# Editing a minibinder against a bacterial Ig-like domain-containing protein

Target, a bacterial Ig-like domain-containing protein: MSLTTPARTKMGSKLMALTLAAGLLAGPIAVDAAPAEAATKKCAVKMSNSKPRQYSNTWVNVSKVGSKAKVETIAHYKTTKTKKKATASKKGRASLKYYISGATPGKKVSVTVTAKKGKTTWKCSTSFKPVKKR

Starting minibinder: GSAEEAFDRFLRKNFSPKKMKKNYKEFKKKVKKLKKKARKLSPKKRRKFYRMMRDALLKNGEEIANGEIPFEEFFAGFPDAIEDLQ

All structures and effects on binding described here are computed, not measured.

## 1. E73K/D80N

E73K/D80N is predicted to be severely damaging relative to the starting design, which remains the current lead. Binder Glu73 forms a salt bridge with target Lys84, while binder Asp80 hydrogen-bonds to the backbone of target Lys78 and Thr79. The variant cannot be placed reliably. Losing two acids probably suits this lysine-rich surface poorly, though either edit could dominate.

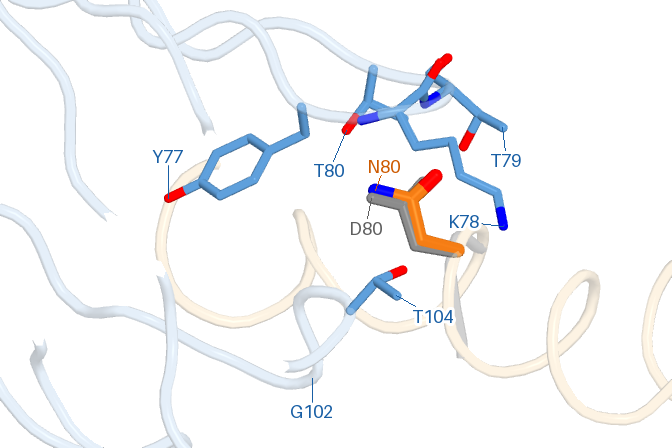
D80N overlaid on the earlier pose near target Lys78 and Thr79, with the old side chain gray, the new one orange and target residues blue. These views use one predicted model apiece and draw its polar contacts as dashes; some don't hold up in repeat predictions, and the text doesn't count them.

## 2. A81N

A81N has a strongly negative predicted effect. Binder Ala81 only grazes target Gly102, yet with asparagine there, no credible complex emerges. There may be too little room for a larger, polar side chain against this loop.

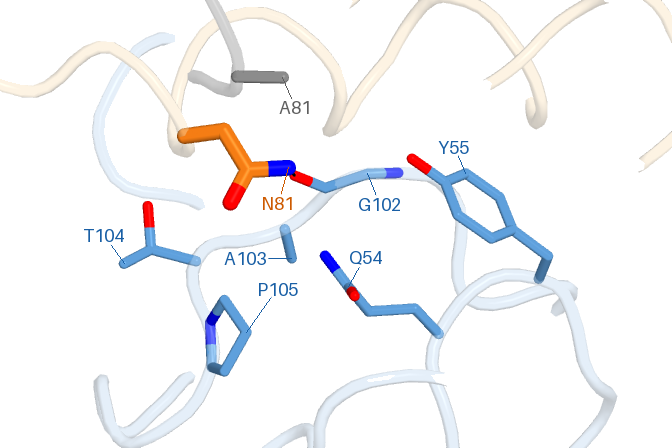
A81N beside target Gly102, Ala103 and Thr104.

## 3. E73D

The E73D variant is predicted to bind more tightly and becomes the current lead. Binder Asp73 keeps the salt bridge to target Lys84 and the hydrogen bond to the backbone of target Tyr99. Its packing shifts from the target's Thr82 and Lys84 to Tyr99, and its backbone now bonds to target Ser101. Binder Glu72 also gains a bond to the backbone of target Lys83. The shorter acid seems to seat the helix more snugly.

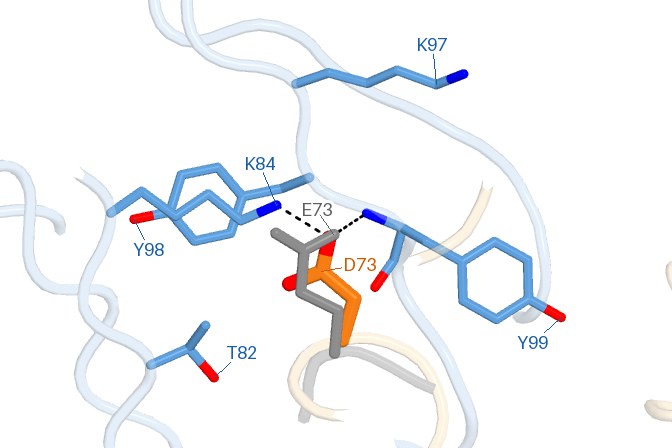
E73D among target Thr82, Lys84 and Tyr99.

## 4. D84N

D84N is predicted to be damaging. The amide preserves the hydrogen bond to target Thr104, but gives up the packing there and the salt bridge to target Lys78. Binder Phe78 and Glu83 also lose some packing. Since the two side chains are similar in size, charge is the likely difference.

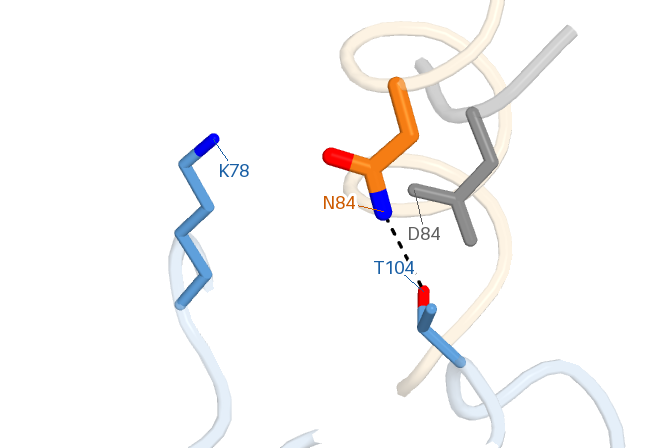
D84N with target Lys78 and Thr104.

## 5. E72D/F78V

For E72D/F78V, the predicted effect is negative. Binder Asp72 scarcely reaches target Thr82 and lacks the glutamate's bond to target Lys83. Binder Val78 makes no persistent contact, whereas phenylalanine rests against target Tyr55 and Ser101. Backbone bonds from binder Asp73 and Gly77 to that serine also disappear. Both replacements may simply be too short.

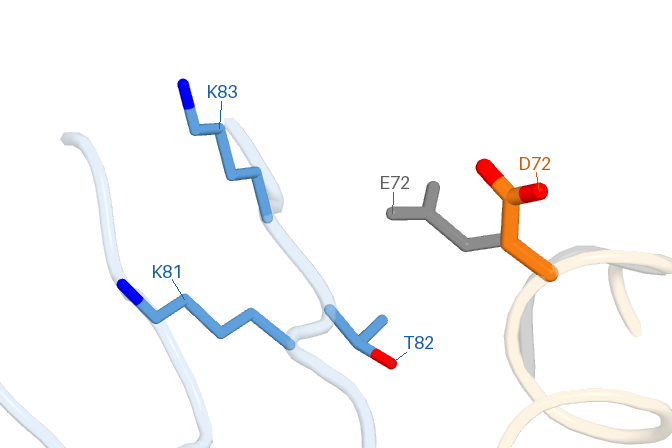
E72D next to target Lys81, Thr82 and Lys83.

## 6. N60M/I69V

With N60M/I69V, the design is predicted to bind more weakly. Binder Asn60 hydrogen-bonds to target Tyr99 and lies against it, while methionine turns to target Tyr55 instead. Binder Val69 still touches Tyr99, as isoleucine does, and neighbouring contacts rearrange. The lost hydrogen bond is a plausible cost, but the edits are not separated.

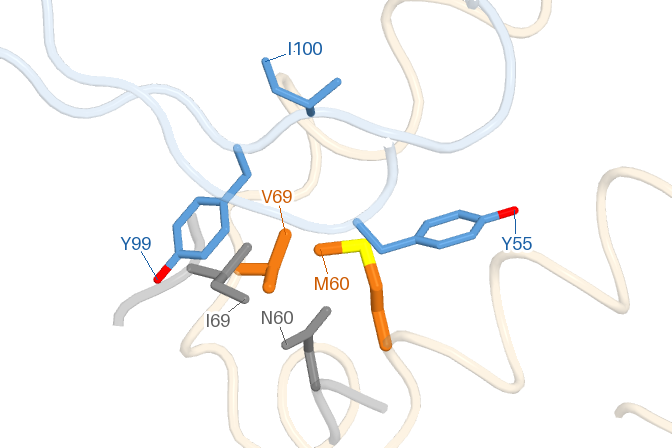
N60M/I69V around target Tyr55 and Tyr99.

## 7. D73N

D73N is predicted to be highly damaging, and no dependable bound arrangement is found. Asparagine has nearly the shape of binder Asp73 but cannot form its salt bridge with target Lys84, which suggests that the charge anchors this part of the helix.

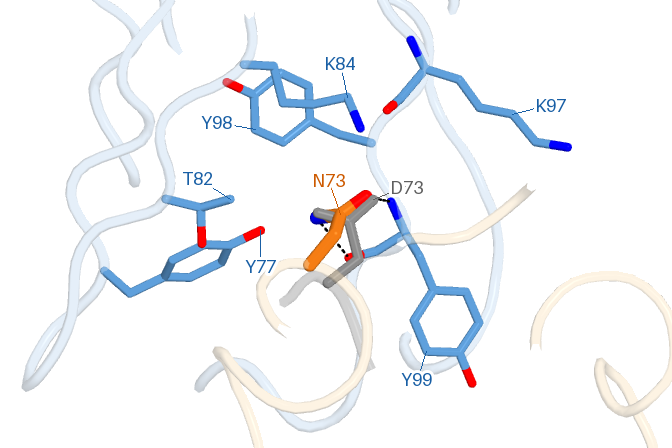
D73N near target Thr82, Lys84 and Tyr99.

## 8. A56L/E83V

The predicted effect of A56L/E83V is negative. Binder Leu56 meets target Tyr55, as alanine already does, so the extra bulk finds no new partner. Binder Glu83 lies along target Lys78, whereas valine only brushes that lysine and the adjacent Thr79. Binder Asn60 also stops packing against target Tyr99. Either edit could be responsible.

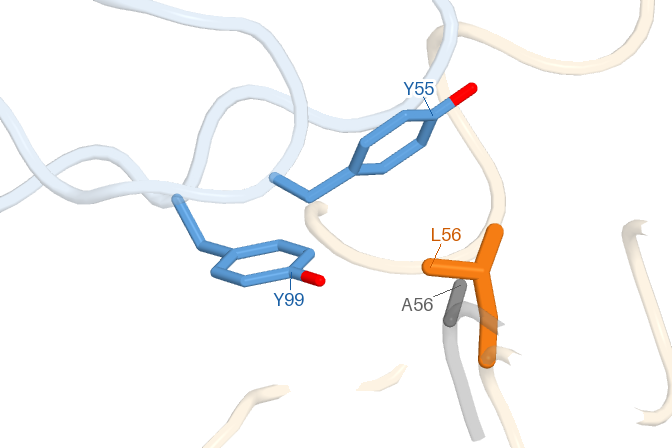
A56L beside target Tyr55 and Tyr99.

## 9. I69D/E72D

The I69D/E72D variant is predicted to bind far more weakly. In the current lead, binder Ile69 leans on target Tyr99, and binder Glu72 reaches target Thr82 and Lys83. The variant's placement is too uncertain to read new contacts, but trading a hydrophobic group for a carboxylate beside an aromatic ring could be costly, as could shortening Glu72.

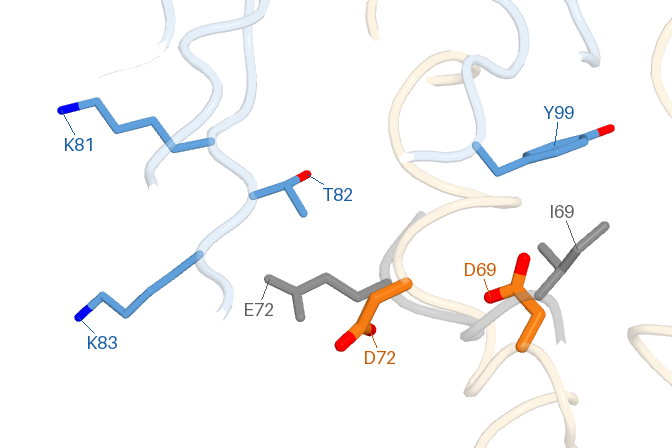
I69D/E72D overlaid on the earlier pose, with target Thr82, Lys83 and Tyr99.

## 10. A56Y/D73V

A56Y/D73V has a large negative predicted effect and leaves the binder without a clear docking position. Valine cannot reproduce the salt bridge from binder Asp73 to target Lys84, consistent with the D73N result. Replacing the binder's small Ala56 with tyrosine may also crowd target Tyr55.

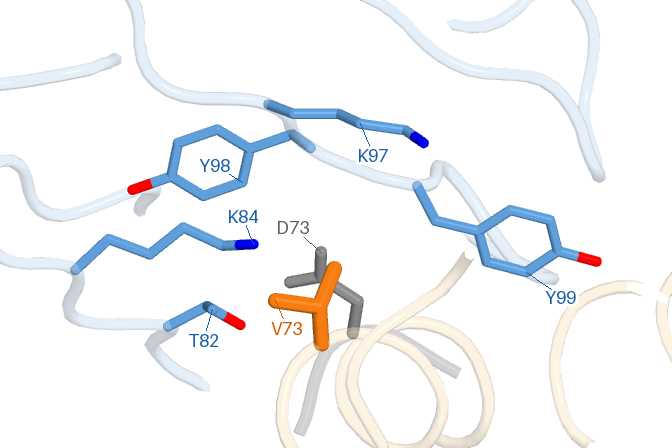
D73V superposed on the earlier pose, near target Lys84 and Tyr99.

## 11. I69M/F74R

I69M/F74R is predicted to be very damaging. Binder Ile69 and Phe74 both cover target Tyr99 in the current lead, and the variant yields no trustworthy complex. Arginine probably disrupts this hydrophobic cluster, though the more flexible methionine may contribute.

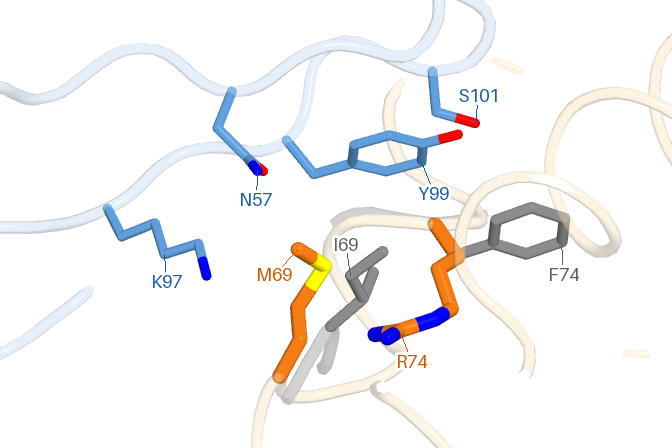
I69M/F74R with target Lys97, Tyr99 and Ser101.

## 12. F78E/P79A

F78E/P79A is predicted to be advantageous, and both edits join E73D in the current lead. Like phenylalanine, binder Glu78 lies against target Tyr55, but it adds hydrogen bonds to the target's Tyr55, Ser101 and Gly102 backbone. Binder Ala79 only skims target Thr79 and Thr80, where proline sits against Thr80. Some contacts are lost, including that of binder Phe74 with target Tyr99. The new polar network plausibly outweighs them, although removing a proline from the helix could also help.

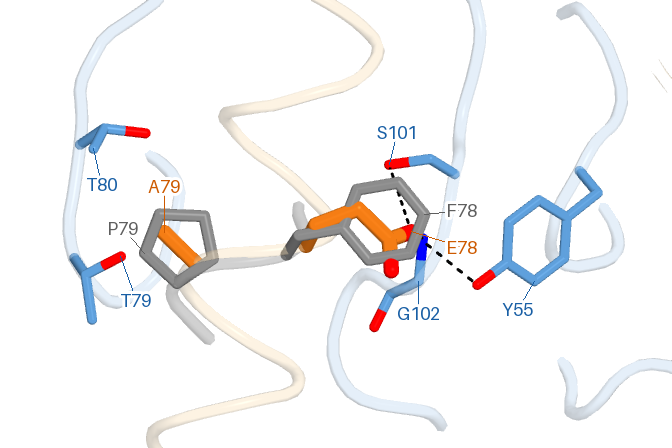
F78E/P79A among target Tyr55, Thr80, Ser101 and Gly102.

## 13. D80N

With D80N alone, the design is predicted to bind much more weakly. Binder Asn80 keeps a hydrogen bond to target Thr79 and touches target Tyr77, but loses the bonds to the backbone of target Lys78 and Thr79. A carboxylate can accept hydrogen bonds from backbone NH groups through both oxygens, which likely fits this loop better than an amide does.

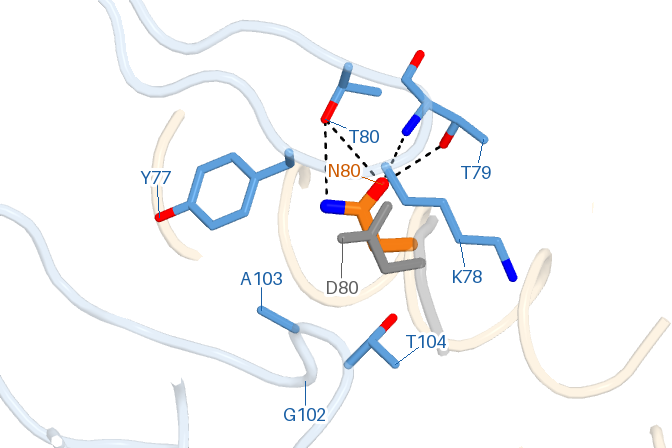
D80N beside target Tyr77, Lys78 and Thr79.

## 14. D73N

Made in the updated lead, D73N again has a strongly negative predicted effect. This time the contacts can be read: binder Asn73 bonds to target Thr82, having lost both the salt bridge to target Lys84 and its hold on target Tyr99. Backbone bonds from binder Gly77 and Glu78 to target Ser101 go too. The added polar network evidently cannot replace this charge.

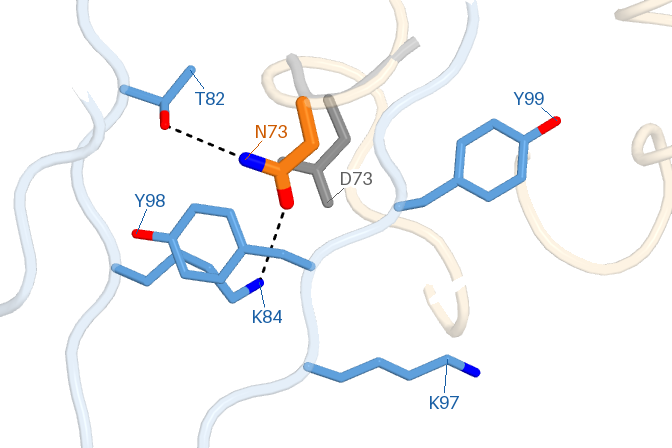
D73N with target Thr82, Lys84 and Tyr99.

## 15. K59R/I82V

The predicted effect of K59R/I82V is positive, so both edits are carried forward. Binder Arg59 gains packing against target Tyr55, while remaining, like lysine, near the positive charge of target Lys133. Binder Glu78 also settles against target Ser101. Neither isoleucine nor valine at binder position 82 makes lasting contact with the target. Arginine's flat guanidinium suits aromatic rings and is the likelier cause, but an indirect effect of valine is possible.

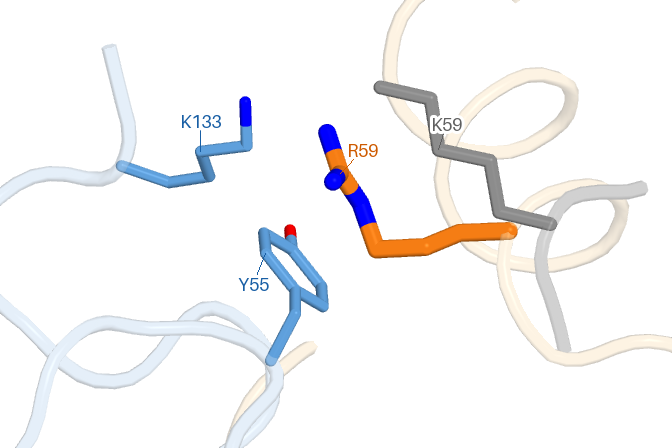
K59R near target Tyr55 and Lys133.

## 16. D80A/D84E

D80A/D84E is predicted to be damaging, and the current lead stands. Binder Ala80 loses the aspartate's bonds to target Lys78 and Thr79, making a backbone bond to target Thr104 instead. Binder Glu84 pairs with target Lys107 in place of Lys78 and no longer hydrogen-bonds to Thr104. The substitute contacts may explain why the penalty is smaller than for D80N.

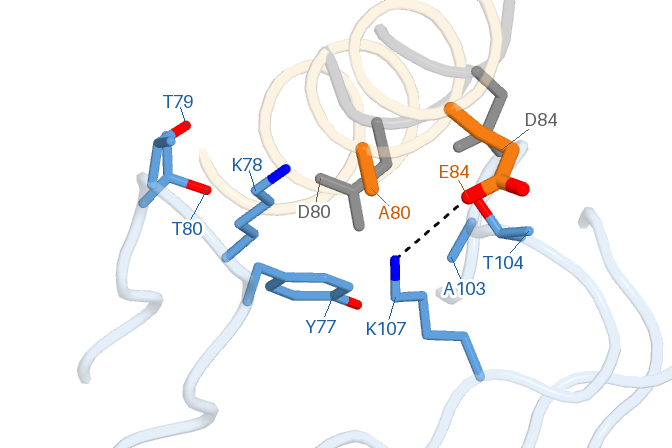
D80A/D84E among target Lys78, Thr79, Thr104 and Lys107.

## The final design and what the target wants

The best design carries K59R/E73D/F78E/P79A/I82V and is predicted to bind far more tightly than the start, with a confidently modelled interface.

Final sequence: GSAEEAFDRFLRKNFSPKKMKKNYKEFKKKVKKLKKKARKLSPKKRRKFYRMMRDALLRNGEEIANGEIPFEDFFAGEADAVEDLQ

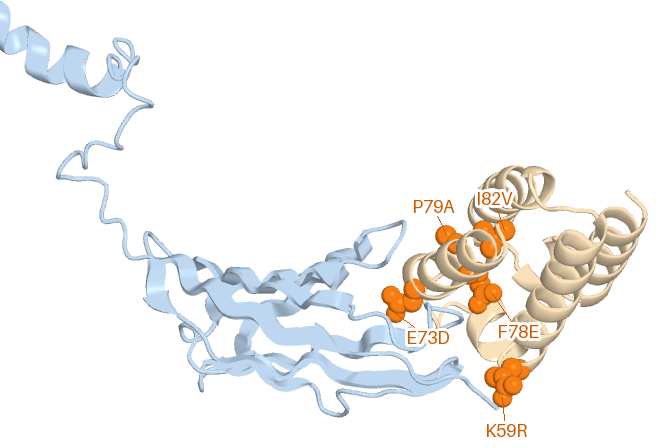
The final complex, with the target pale blue, the binder pale orange and side chains that differ from the start as orange spheres.

The predictions favor a binder helix with precisely placed acids. The clearest cases are Asp73 facing target Lys84 and Tyr99, Asp80 against the backbone of target Lys78 and Thr79, and Asp84 between target Lys78 and Thr104. At each, the matching amide is predicted to bind more weakly, and at position 73 aspartate also outperforms glutamate. Binder position 81 appears to need a small residue beside target Gly102.

Paired edits give more tentative support to binder Glu78 hydrogen-bonding around target Tyr55 and Ser101, and to binder Arg59 and Ala56 against that tyrosine. They also favor keeping the binder's polar Asn60 and hydrophobic Ile69 by target Tyr99, its aromatic Phe74, and the reach of its Glu72 and Glu83. The changes to avoid are neutralizing or reversing the anchoring acids, crowding the target's Gly102 loop, and putting charges in place of the hydrophobic residues near target Tyr99.